# Predicted binding of antibody Fv variants to a bacterial MaoC-like domain-containing protein

A single loop lysine sits at the centre of this site, touched by both chains of the antibody. The target is a MaoC-like domain-containing protein from bacteria. Every structure and binding outcome reported here was computed; none was measured.

Target sequence: MFAAPRLVPVSDFTVGQTCSCHQLVDDALVRGYADLTGDHNRIHLDDVYAKQTKFGRRIAHGGILFGMISKALGGQLPGPGAVYLSQLVNFQAPVFIDDTVTLVMTITALLPKHVATITTIMTKQTGEIVLDGVATVKLPGWLIKA

Starting Fv (VH and VL): VH: QVQLVQSGAEVKKPGESVKVSCKASGYSFTNKYMHWVRQAPGQGLEWMGWILPYDDITQYNEKFKGRVTITADKSTSTAYMELSSLRSEDTAVYYCARDNFVIDYWGQGTTVTVSS VL: DIQMTQSPSSLSASVGDRVTITCKASQNIESVVAWYQQKPGKAPKLLISSASRLQSGVPSRFSGSGSGTDFTLTISSLQPEDFATYFCQQDLFLPLTFGQGTKVEIK

Backbone model:
Amino acid sequence: MFAAPRLVPVSDFTVGQTCSCHQLVDDALVRGYADLTGDHNRIHLDDVYAKQTKFGRRIAHGGILFGMISKALGGQLPGPGAVYLSQLVNFQAPVFIDDTVTLVMTITALLPKHVATITTIMTKQTGEIVLDGVATVKLPGWLIKA
Amino acid sequence: QVQLVQSGAEVKKPGESVKVSCKASGYSFTNKYMHWVRQAPGQGLEWMGWILPYDDITQYNEKFKGRVTITADKSTSTAYMELSSLRSEDTAVYYCARDNFVIDYWGQGTTVTVSS
Amino acid sequence: DIQMTQSPSSLSASVGDRVTITCKASQNIESVVAWYQQKPGKAPKLLISSASRLQSGVPSRFSGSGSGTDFTLTISSLQPEDFATYFCQQDLFLPLTFGQGTKVEIK
Repeated sequence: MFAAPRLVPVSDFTVGQTCSCHQLVDDALVRGYADLTGDHNRIHLDDVYAKQTKFGRRIAHGGILFGMISKALGGQLPGPGAVYLSQLVNFQAPVFIDDTVTLVMTITALLPKHVATITTIMTKQTGEIVLDGVATVKLPGWLIKA
Repeated sequence: QVQLVQSGAEVKKPGESVKVSCKASGYSFTNKYMHWVRQAPGQGLEWMGWILPYDDITQYNEKFKGRVTITADKSTSTAYMELSSLRSEDTAVYYCARDNFVIDYWGQGTTVTVSS
Repeated sequence: DIQMTQSPSSLSASVGDRVTITCKASQNIESVVAWYQQKPGKAPKLLISSASRLQSGVPSRFSGSGSGTDFTLTISSLQPEDFATYFCQQDLFLPLTFGQGTKVEIK
């Protein structure tokens, strides 16, 4: 309907290439995720309930972190035209309401058929890793328009 | 390799207080819950409370009703548990334990003996 | 508080035996149960989390099952190093609570 997607040739990507982004995980984000997905578990939404749990406070949905990775893959590295193929996710710590998470992505391999592997490491403002994983993506250089 | 090294055994009289230390290494001390769990001789395990060192938020087992205080020193990666107004039934081994979604590493234990 | 009741409180078994220990919660705790092994004079050691997830480095002869209120730890073929006391623990709500323990002894 609008302008064609921007293309990046496969040769523009190198092993070791990195980017980062961050996201405040506030109450509005958590409630929005719950409404969108239907995941209304009280541990995420209800302070009184959450205080009774082992965490002693509300925690964010893990799926918010996955969504942040998806956004960064499509918008930053590799960027527009990338196709998300797979993701390994290991959750390492809870994310509390009002934590800021930082994603760092690094290309670790360039594989046949325009595929790349990218480490996806997320930390919160304390420096603690909350997620580590690996994405596999198809790089955008397979699109016709340049 | 996660390690939790606790302070040595203590002998106390009823009415006194004890403060047990737990020095952590091999992980991000500030970002994991640290639990305190005790075990009286020949008995099961009893959870006392936890601290999240990042913001010093604590939760305590109400059974101890203000007798337990859990603190942390982020600069030395050391957690502390202080139990006051000791009674003979407080004789136990006291453990610190790290929580990584589940309690997965324990200190060696500190024996506290309360006798008149 | 959620009470965790283990059965049996002790048992005698021989090397090679299949051992089953049960744990009953006083209310639904989903699958949020851990199992620990404790040898005399030592701290507990995590065997299983989330009812059935084997901790890294724990031999595959250990397994866990159950959900809701009824949980089971099984040792498929008892080994000499498995003579110990075993505890279940609910990990869902504070205060965290442990079963009273099951002592596994040499017959």

Numbering runs sequentially along each chain. The lysine is target K54. In the starting model, VH D99 and VL D91 formed salt bridges with it, and VH W50, VH F101, VL L92 and VL L94 also contacted it. Around it lay a nonpolar patch (target F55, F91, A93, P94, F96), a neighbouring stretch (Y49 to T53), and charged residues R57 and E128. Each variant below was compared with the incumbent, the best design at that point, which at first was the starting Fv.

**Variant 1.** When VL L94Y was applied, contact with the target was predicted to weaken greatly, and the incumbent stayed. L94, in CDR-L3, had rested against target T53 and K54, while its backbone hydrogen-bonded to the backbone of Q52. The model gave Y94 no reliable placement, so its new contacts are unknown. The larger, partly polar tyrosine may have been too bulky for the space leucine filled.

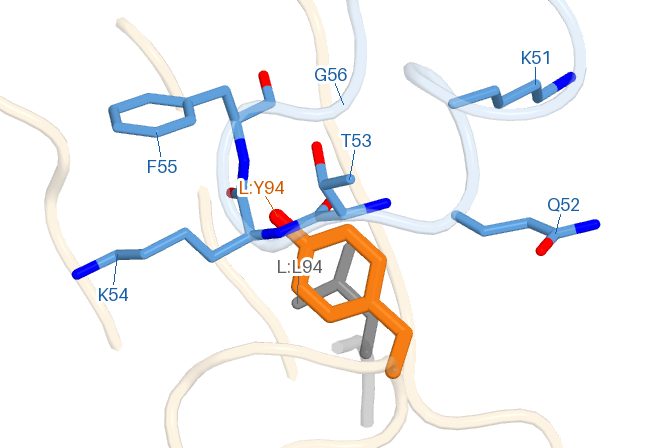
VL L94Y laid onto the earlier design's pose, with the old side chain in gray, the new one in orange and target residues K51 to G56 in blue. Throughout, dashed lines are the polar contacts of just the one model drawn; the discussion ignores those that don't recur across predictions.

**Variant 2.** For the VL mutation F93N, predicted binding was far weaker than the incumbent's, and the change was dropped. F93, also in CDR-L3, had lain against target Y49, Q52 and T53. N93 could not be placed with confidence. Asparagine is smaller and polar, so it probably could not replace the nonpolar contact made by phenylalanine.

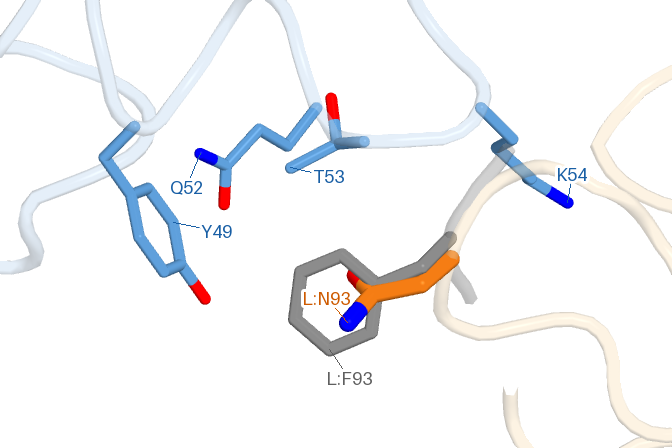
VL F93N beside target residues Y49, Q52, T53 and K54.

**Variant 3.** VH K32F, applied to the incumbent, was predicted to yield a much looser binder, and K32 was kept. This CDR-H1 lysine had formed a salt bridge with target E128 and a side-chain hydrogen bond to the backbone of Q92. No trustworthy position emerged for F32. Phenylalanine has no charge to offer E128, which probably explains much of the loss.

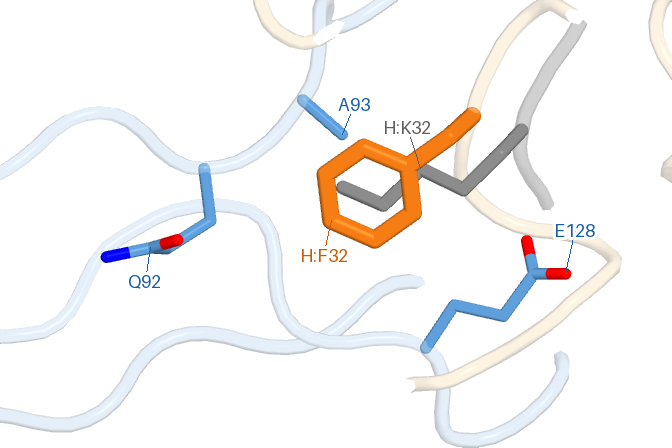
VH K32F near target residues Q92, A93 and E128.

**Variant 4.** The short version for VH Y33L was likely worse binding, by a plain margin, so the incumbent remained. Y33, in CDR-H1, had rested against target F55, and its side chain had hydrogen-bonded to that residue's backbone. L33 made only slight contact with K54, although VH D99 gained contact with the same lysine. Leucine has neither an aromatic ring nor a hydroxyl, so it likely could not replace what tyrosine supplied.

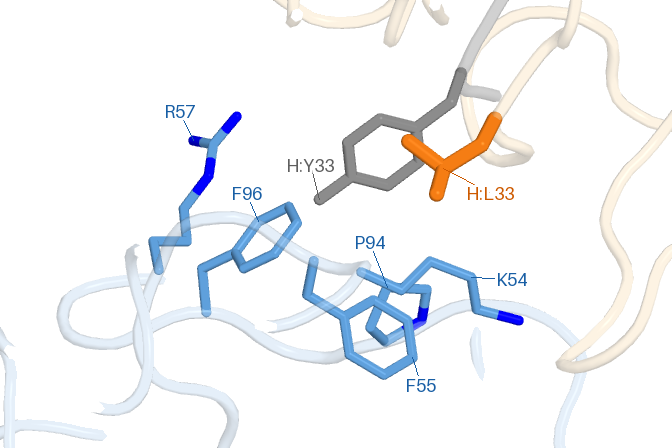
VH Y33L with target residues K54, F55, R57, P94 and F96.

**Variant 5.** Here VH D55Q was examined, and predicted binding to the target was greatly diminished by it. The incumbent was retained. D55, in CDR-H2, had formed a salt bridge with target R57. Q55 had no dependable modelled position. Glutamine is similarly polar but neutral, so the loss of charge opposite R57 is the likeliest reason.

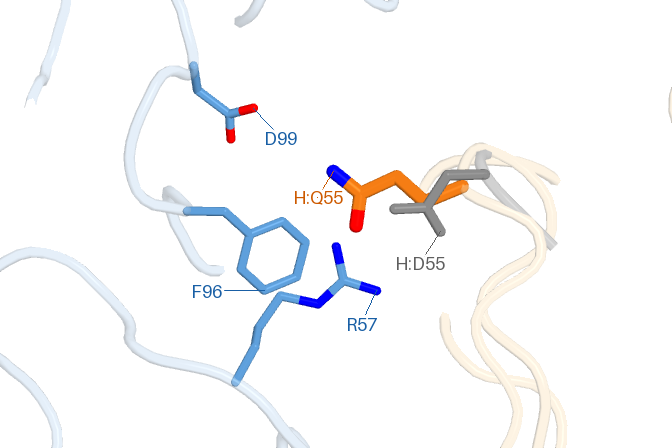
VH D55Q laid onto the earlier design's pose, with target residues R57, F96 and D99.

**Variant 6.** It was the VH Y33W variant whose binding was assessed next, and that binding was predicted to be far weaker than the incumbent's, which stood. The tyrosine contacts at stake were those with target F55 described for variant 4. W33 was not placed reliably. Tryptophan keeps an aromatic ring but is larger and lacks the hydroxyl, so aromaticity alone was apparently not enough.

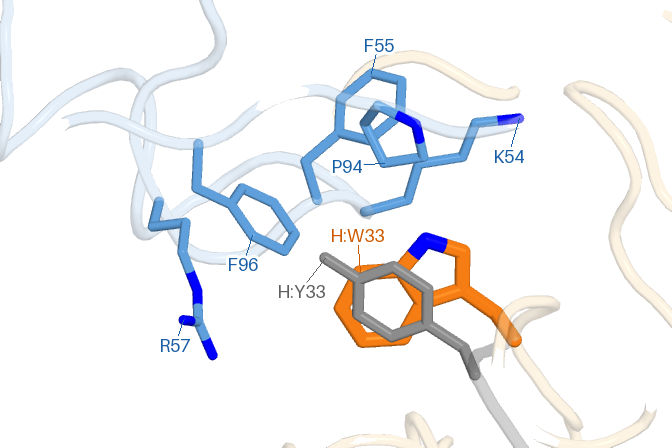
VH Y33W with target residues K54, F55, R57, P94 and F96.

**Variant 7.** When VH F101L + VL L94E were applied together, contact with the target was predicted to weaken greatly, and neither mutation was kept. F101, in CDR-H3, had covered target F55, F91, Q92, A93 and P94, and its backbone had hydrogen-bonded to K54. L94 had its contacts with Q52, T53 and K54. Neither new residue was confidently placed. Leucine offers less surface than phenylalanine, and glutamate puts charge where a nonpolar side chain had been, but the pair cannot be separated.

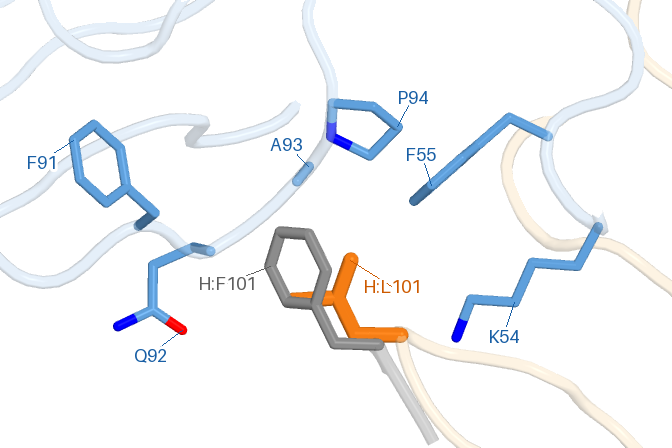
VH F101L, from the paired variant, with target residues K54, F55 and F91 to P94.

**Variant 8.** For the VL mutation F93P, predicted binding was again far weaker than the incumbent's, and F93 stayed. P93 kept only faint contact with target Q52 and T53 and lost Y49. Elsewhere, VH Q59 gained a side-chain hydrogen bond to the backbone of K51, and VL L94 gained contact with Q52; neither offset the predicted loss. Proline is nonpolar but compact and rigid, so it probably reached too little of the surface.

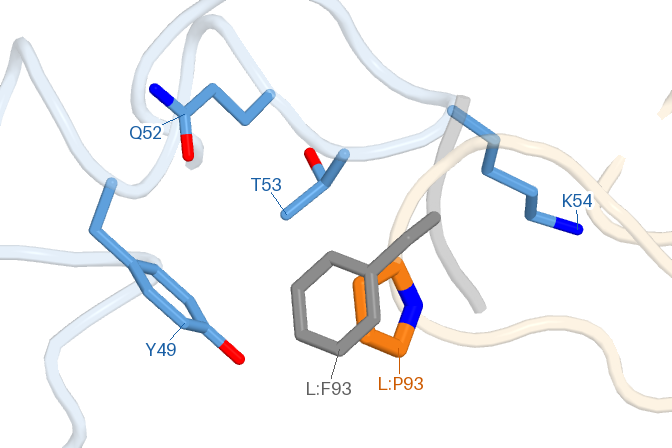
VL F93P with target residues Y49, Q52, T53 and K54.

**Variant 9.** VH Y54A + F101S, applied to the incumbent, was predicted to yield a looser binder, and the pair was rejected. Y54, in CDR-H2, had hydrogen-bonded to target Q125 and touched T126; A54 kept only T126. S101 retained the backbone hydrogen bond to K54 but lost the nonpolar contacts of F101. VH D55 gained contact with F96 and a salt bridge with K124, but also came near the like-charged target D99. The smaller side chains likely left surface uncovered, though their shares of the loss are unknown.

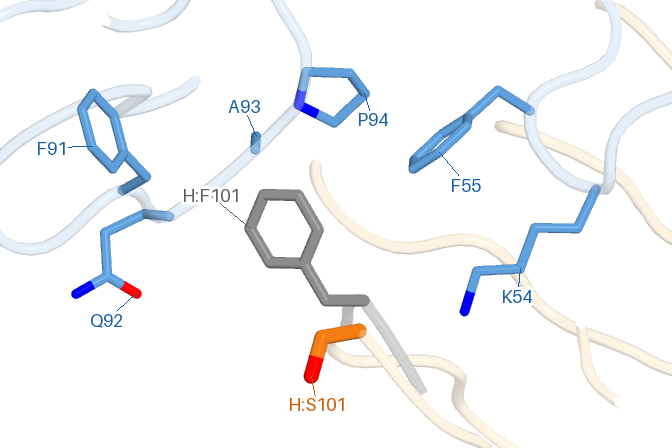
VH F101S, from the paired variant, with target residues K54, F55 and F91 to P94.

**Variant 10.** The short version for VH N31L + F101V was likely much worse binding, and the incumbent was unchanged. N31, in CDR-H1, had rested against target E128, while F101 had covered the nonpolar patch. Neither replacement was placed with confidence. Valine is smaller than phenylalanine and leucine cannot hydrogen-bond through its side chain, but the model does not show which change mattered more.

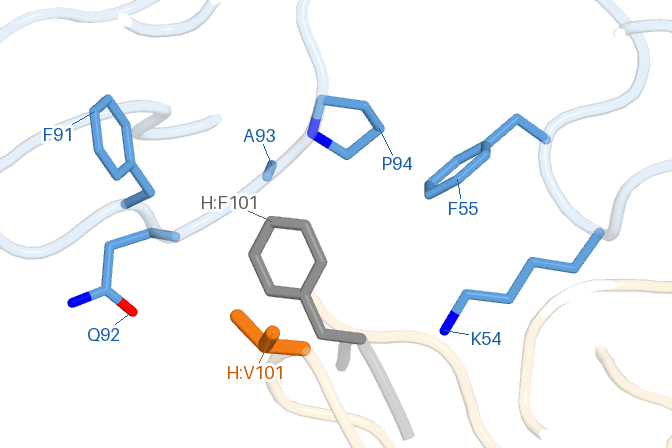
VH F101V, from the paired variant, with target residues K54, F55 and F91 to P94.

**Variant 11.** Here VL D91E was examined, and predicted binding was diminished by it, so D91 was retained. The aspartate, in CDR-L3, had both rested against target K54 and formed a salt bridge with it. E91 kept the salt bridge but lost the closer packing, while VH W50 gained contact with K54. Glutamate has the same charge on a longer side chain, so length rather than charge probably made the difference.

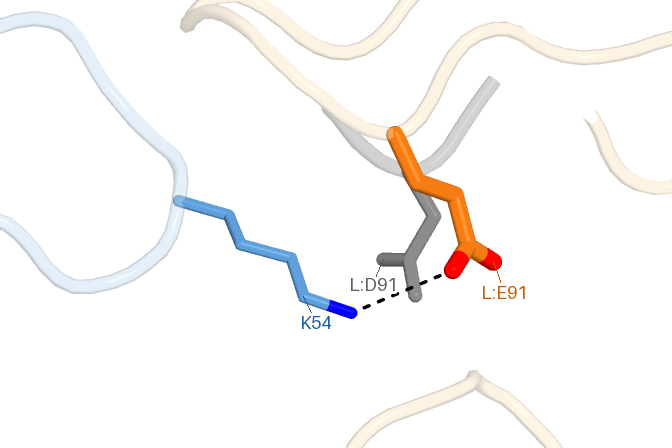
VL D91E with target residue K54.

**Variant 12.** It was the VH Y33R variant whose binding was assessed here, and that binding was predicted to be far weaker than the incumbent's, which remained in place. The contacts with target F55 were again at stake, and R33 had no reliable position. Arginine can hydrogen-bond but has no aromatic ring, and its positive charge would sit in a region that already holds K54 and R57.

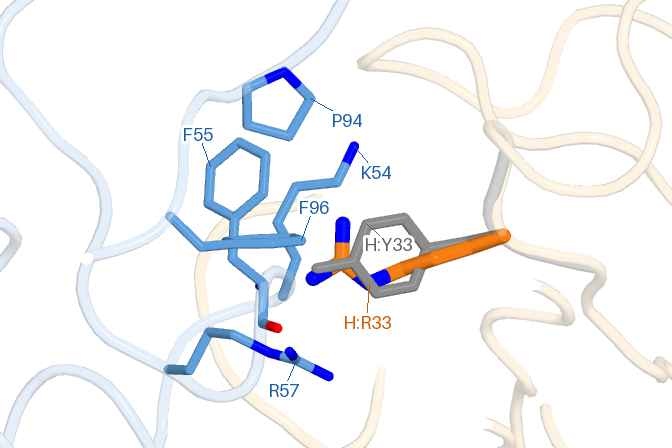
VH Y33R laid onto the earlier design's pose, with target residues K54, F55, R57, P94 and F96.

**Variant 13.** When VH F101T + VL L94V were applied together, contact with the target was predicted to weaken greatly, and both were discarded. The contacts at risk were those of F101 with the nonpolar patch and of L94 with Q52, T53 and K54. Neither new side chain was modelled confidently. Both are smaller than the originals, so lost coverage is a plausible cause, shared in unknown proportion.

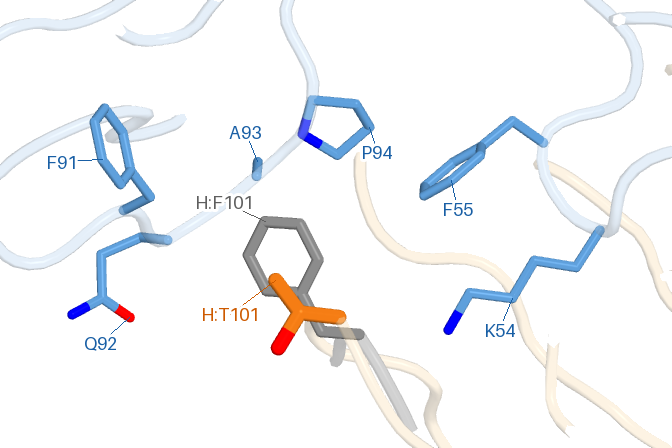
VH F101T, from the paired variant, with target residues K54, F55 and F91 to P94.

**Variant 14.** For the VH mutations W50I + N100K, predicted binding was improved relative to the incumbent, and the pair was carried forward. W50, in CDR-H2, had hydrogen-bonded to the backbone of target K54 and touched F55 and G56; I50 rested against K54 instead. N100, in CDR-H3, had made only marginal contact with Q92, whereas K100 hydrogen-bonded to it and lay against it. VH D99 also gained contact with K54. Lysine's longer side chain may explain the better reach to Q92, but neither mutation was tested alone.

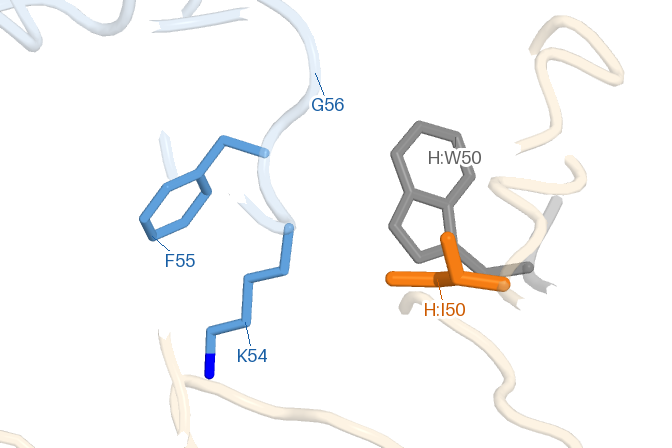
VH W50I, from the paired variant, with target residues K54, F55 and G56.

**Variant 15.** VH N31W + F101K, applied to the new incumbent, was predicted to yield a much looser binder, and neither was kept. W31 touched target T126 as well as E128, and VL E30 gained a hydrogen bond to Y49. K101 kept its backbone hydrogen bond to K54 but lost the nonpolar contacts, and VH K100 no longer rested against Q92. A charged lysine is a poor substitute for phenylalanine on a nonpolar patch, though W31 may also have contributed.

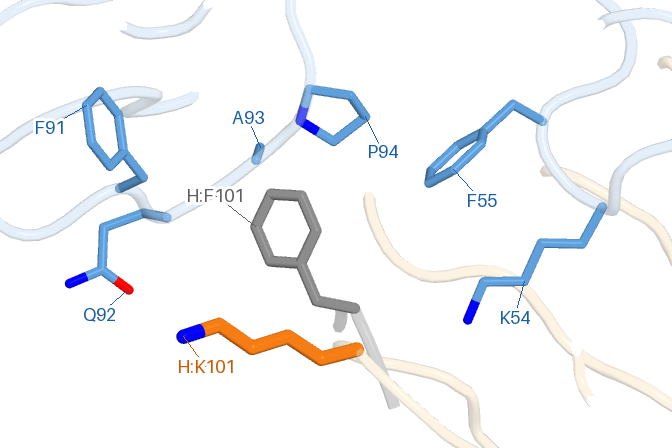
VH F101K, from the paired variant, with target residues K54, F55 and F91 to P94.

**Variant 16.** The short version for VL F93L was likely better binding, by a plain margin, and it became the incumbent. In the preceding model F93 had touched target Y49 and T53; L93 touched Y49 and Q52, and neighbouring L94 gained contact with Q52. Leucine is nonpolar like phenylalanine but smaller and more flexible, which may have suited this surface better.

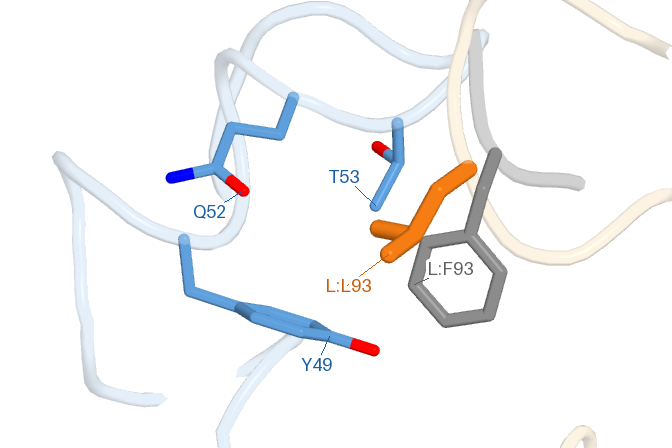
VL F93L with target residues Y49, Q52 and T53.

**Variant 17.** Here VH N31W + F101K were examined again, now alongside L93, and predicted binding was greatly diminished by them. The incumbent was kept. N31 had hydrogen-bonded to target T126 and touched E128; W31 touched both without that bond. K101 again kept only its backbone hydrogen bond to K54, and K100 again lost its contact with Q92. The same mismatch between lysine and a nonpolar patch is the likely reason, with the pair still unseparated.

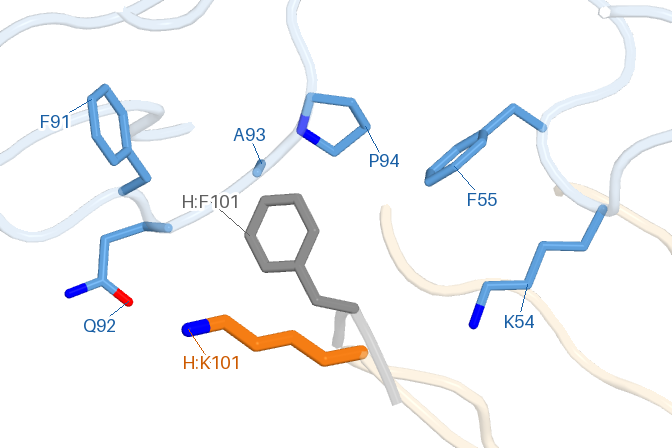
VH F101K, from the paired variant, with target residues K54, F55 and F91 to P94.

The best design overall was therefore the starting Fv with VH W50I + N100K and VL F93L. It was predicted to bind far better than the start, with moderate confidence in its modelled interface.

Final Fv (VH and VL): VH: QVQLVQSGAEVKKPGESVKVSCKASGYSFTNKYMHWVRQAPGQGLEWMGIILPYDDITQYNEKFKGRVTITADKSTSTAYMELSSLRSEDTAVYYCARDKFVIDYWGQGTTVTVSS VL: DIQMTQSPSSLSASVGDRVTITCKASQNIESVVAWYQQKPGKAPKLLISSASRLQSGVPSRFSGSGSGTDFTLTISSLQPEDFATYFCQQDLLLPLTFGQGTKVEIK

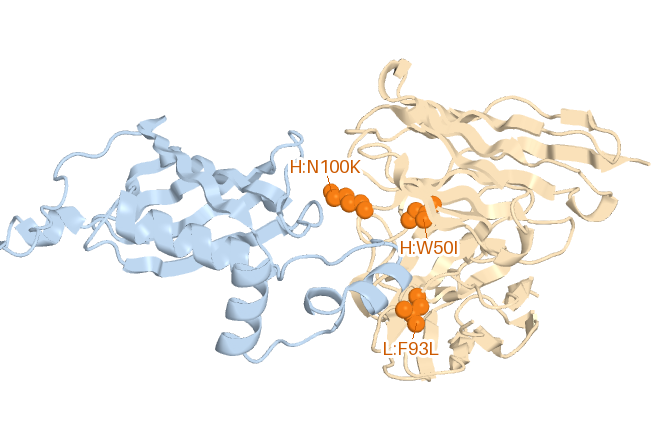
The whole final complex, with the target in pale blue, the binder in pale orange and the side chains that differ from the start as orange spheres.

## What this target wants from a binder

The predictions favored acidic side chains around target K54. VL D91 was best left as aspartate, since glutamate kept the salt bridge and still scored as weaker. VH D99 made the matching contact from the other chain but was never varied. Charge also appeared to matter at VH K32, opposite E128, and at VH D55, opposite R57; the neutral replacements tried there were predicted to be much worse.

VH Y33 was best kept as tyrosine, because leucine, tryptophan and arginine all lost predicted binding. VH F101 appeared to need its large aromatic side chain over the nonpolar patch. Leucine, valine, serine, threonine and lysine all accompanied losses, and the backbone hydrogen bond to K54 did not rescue serine or lysine. Each of those changes came with a partner, however, so the evidence is strong in pattern but not isolated.

In CDR-L3, position 93 favored a flexible nonpolar side chain: leucine over phenylalanine, with asparagine and proline to be avoided. Leucine at position 94 was best left alone; tyrosine failed there by itself, while glutamate and valine were tried only in pairs. Isoleucine at VH 50 and lysine at VH 100 were favored together, with their separate contributions unresolved.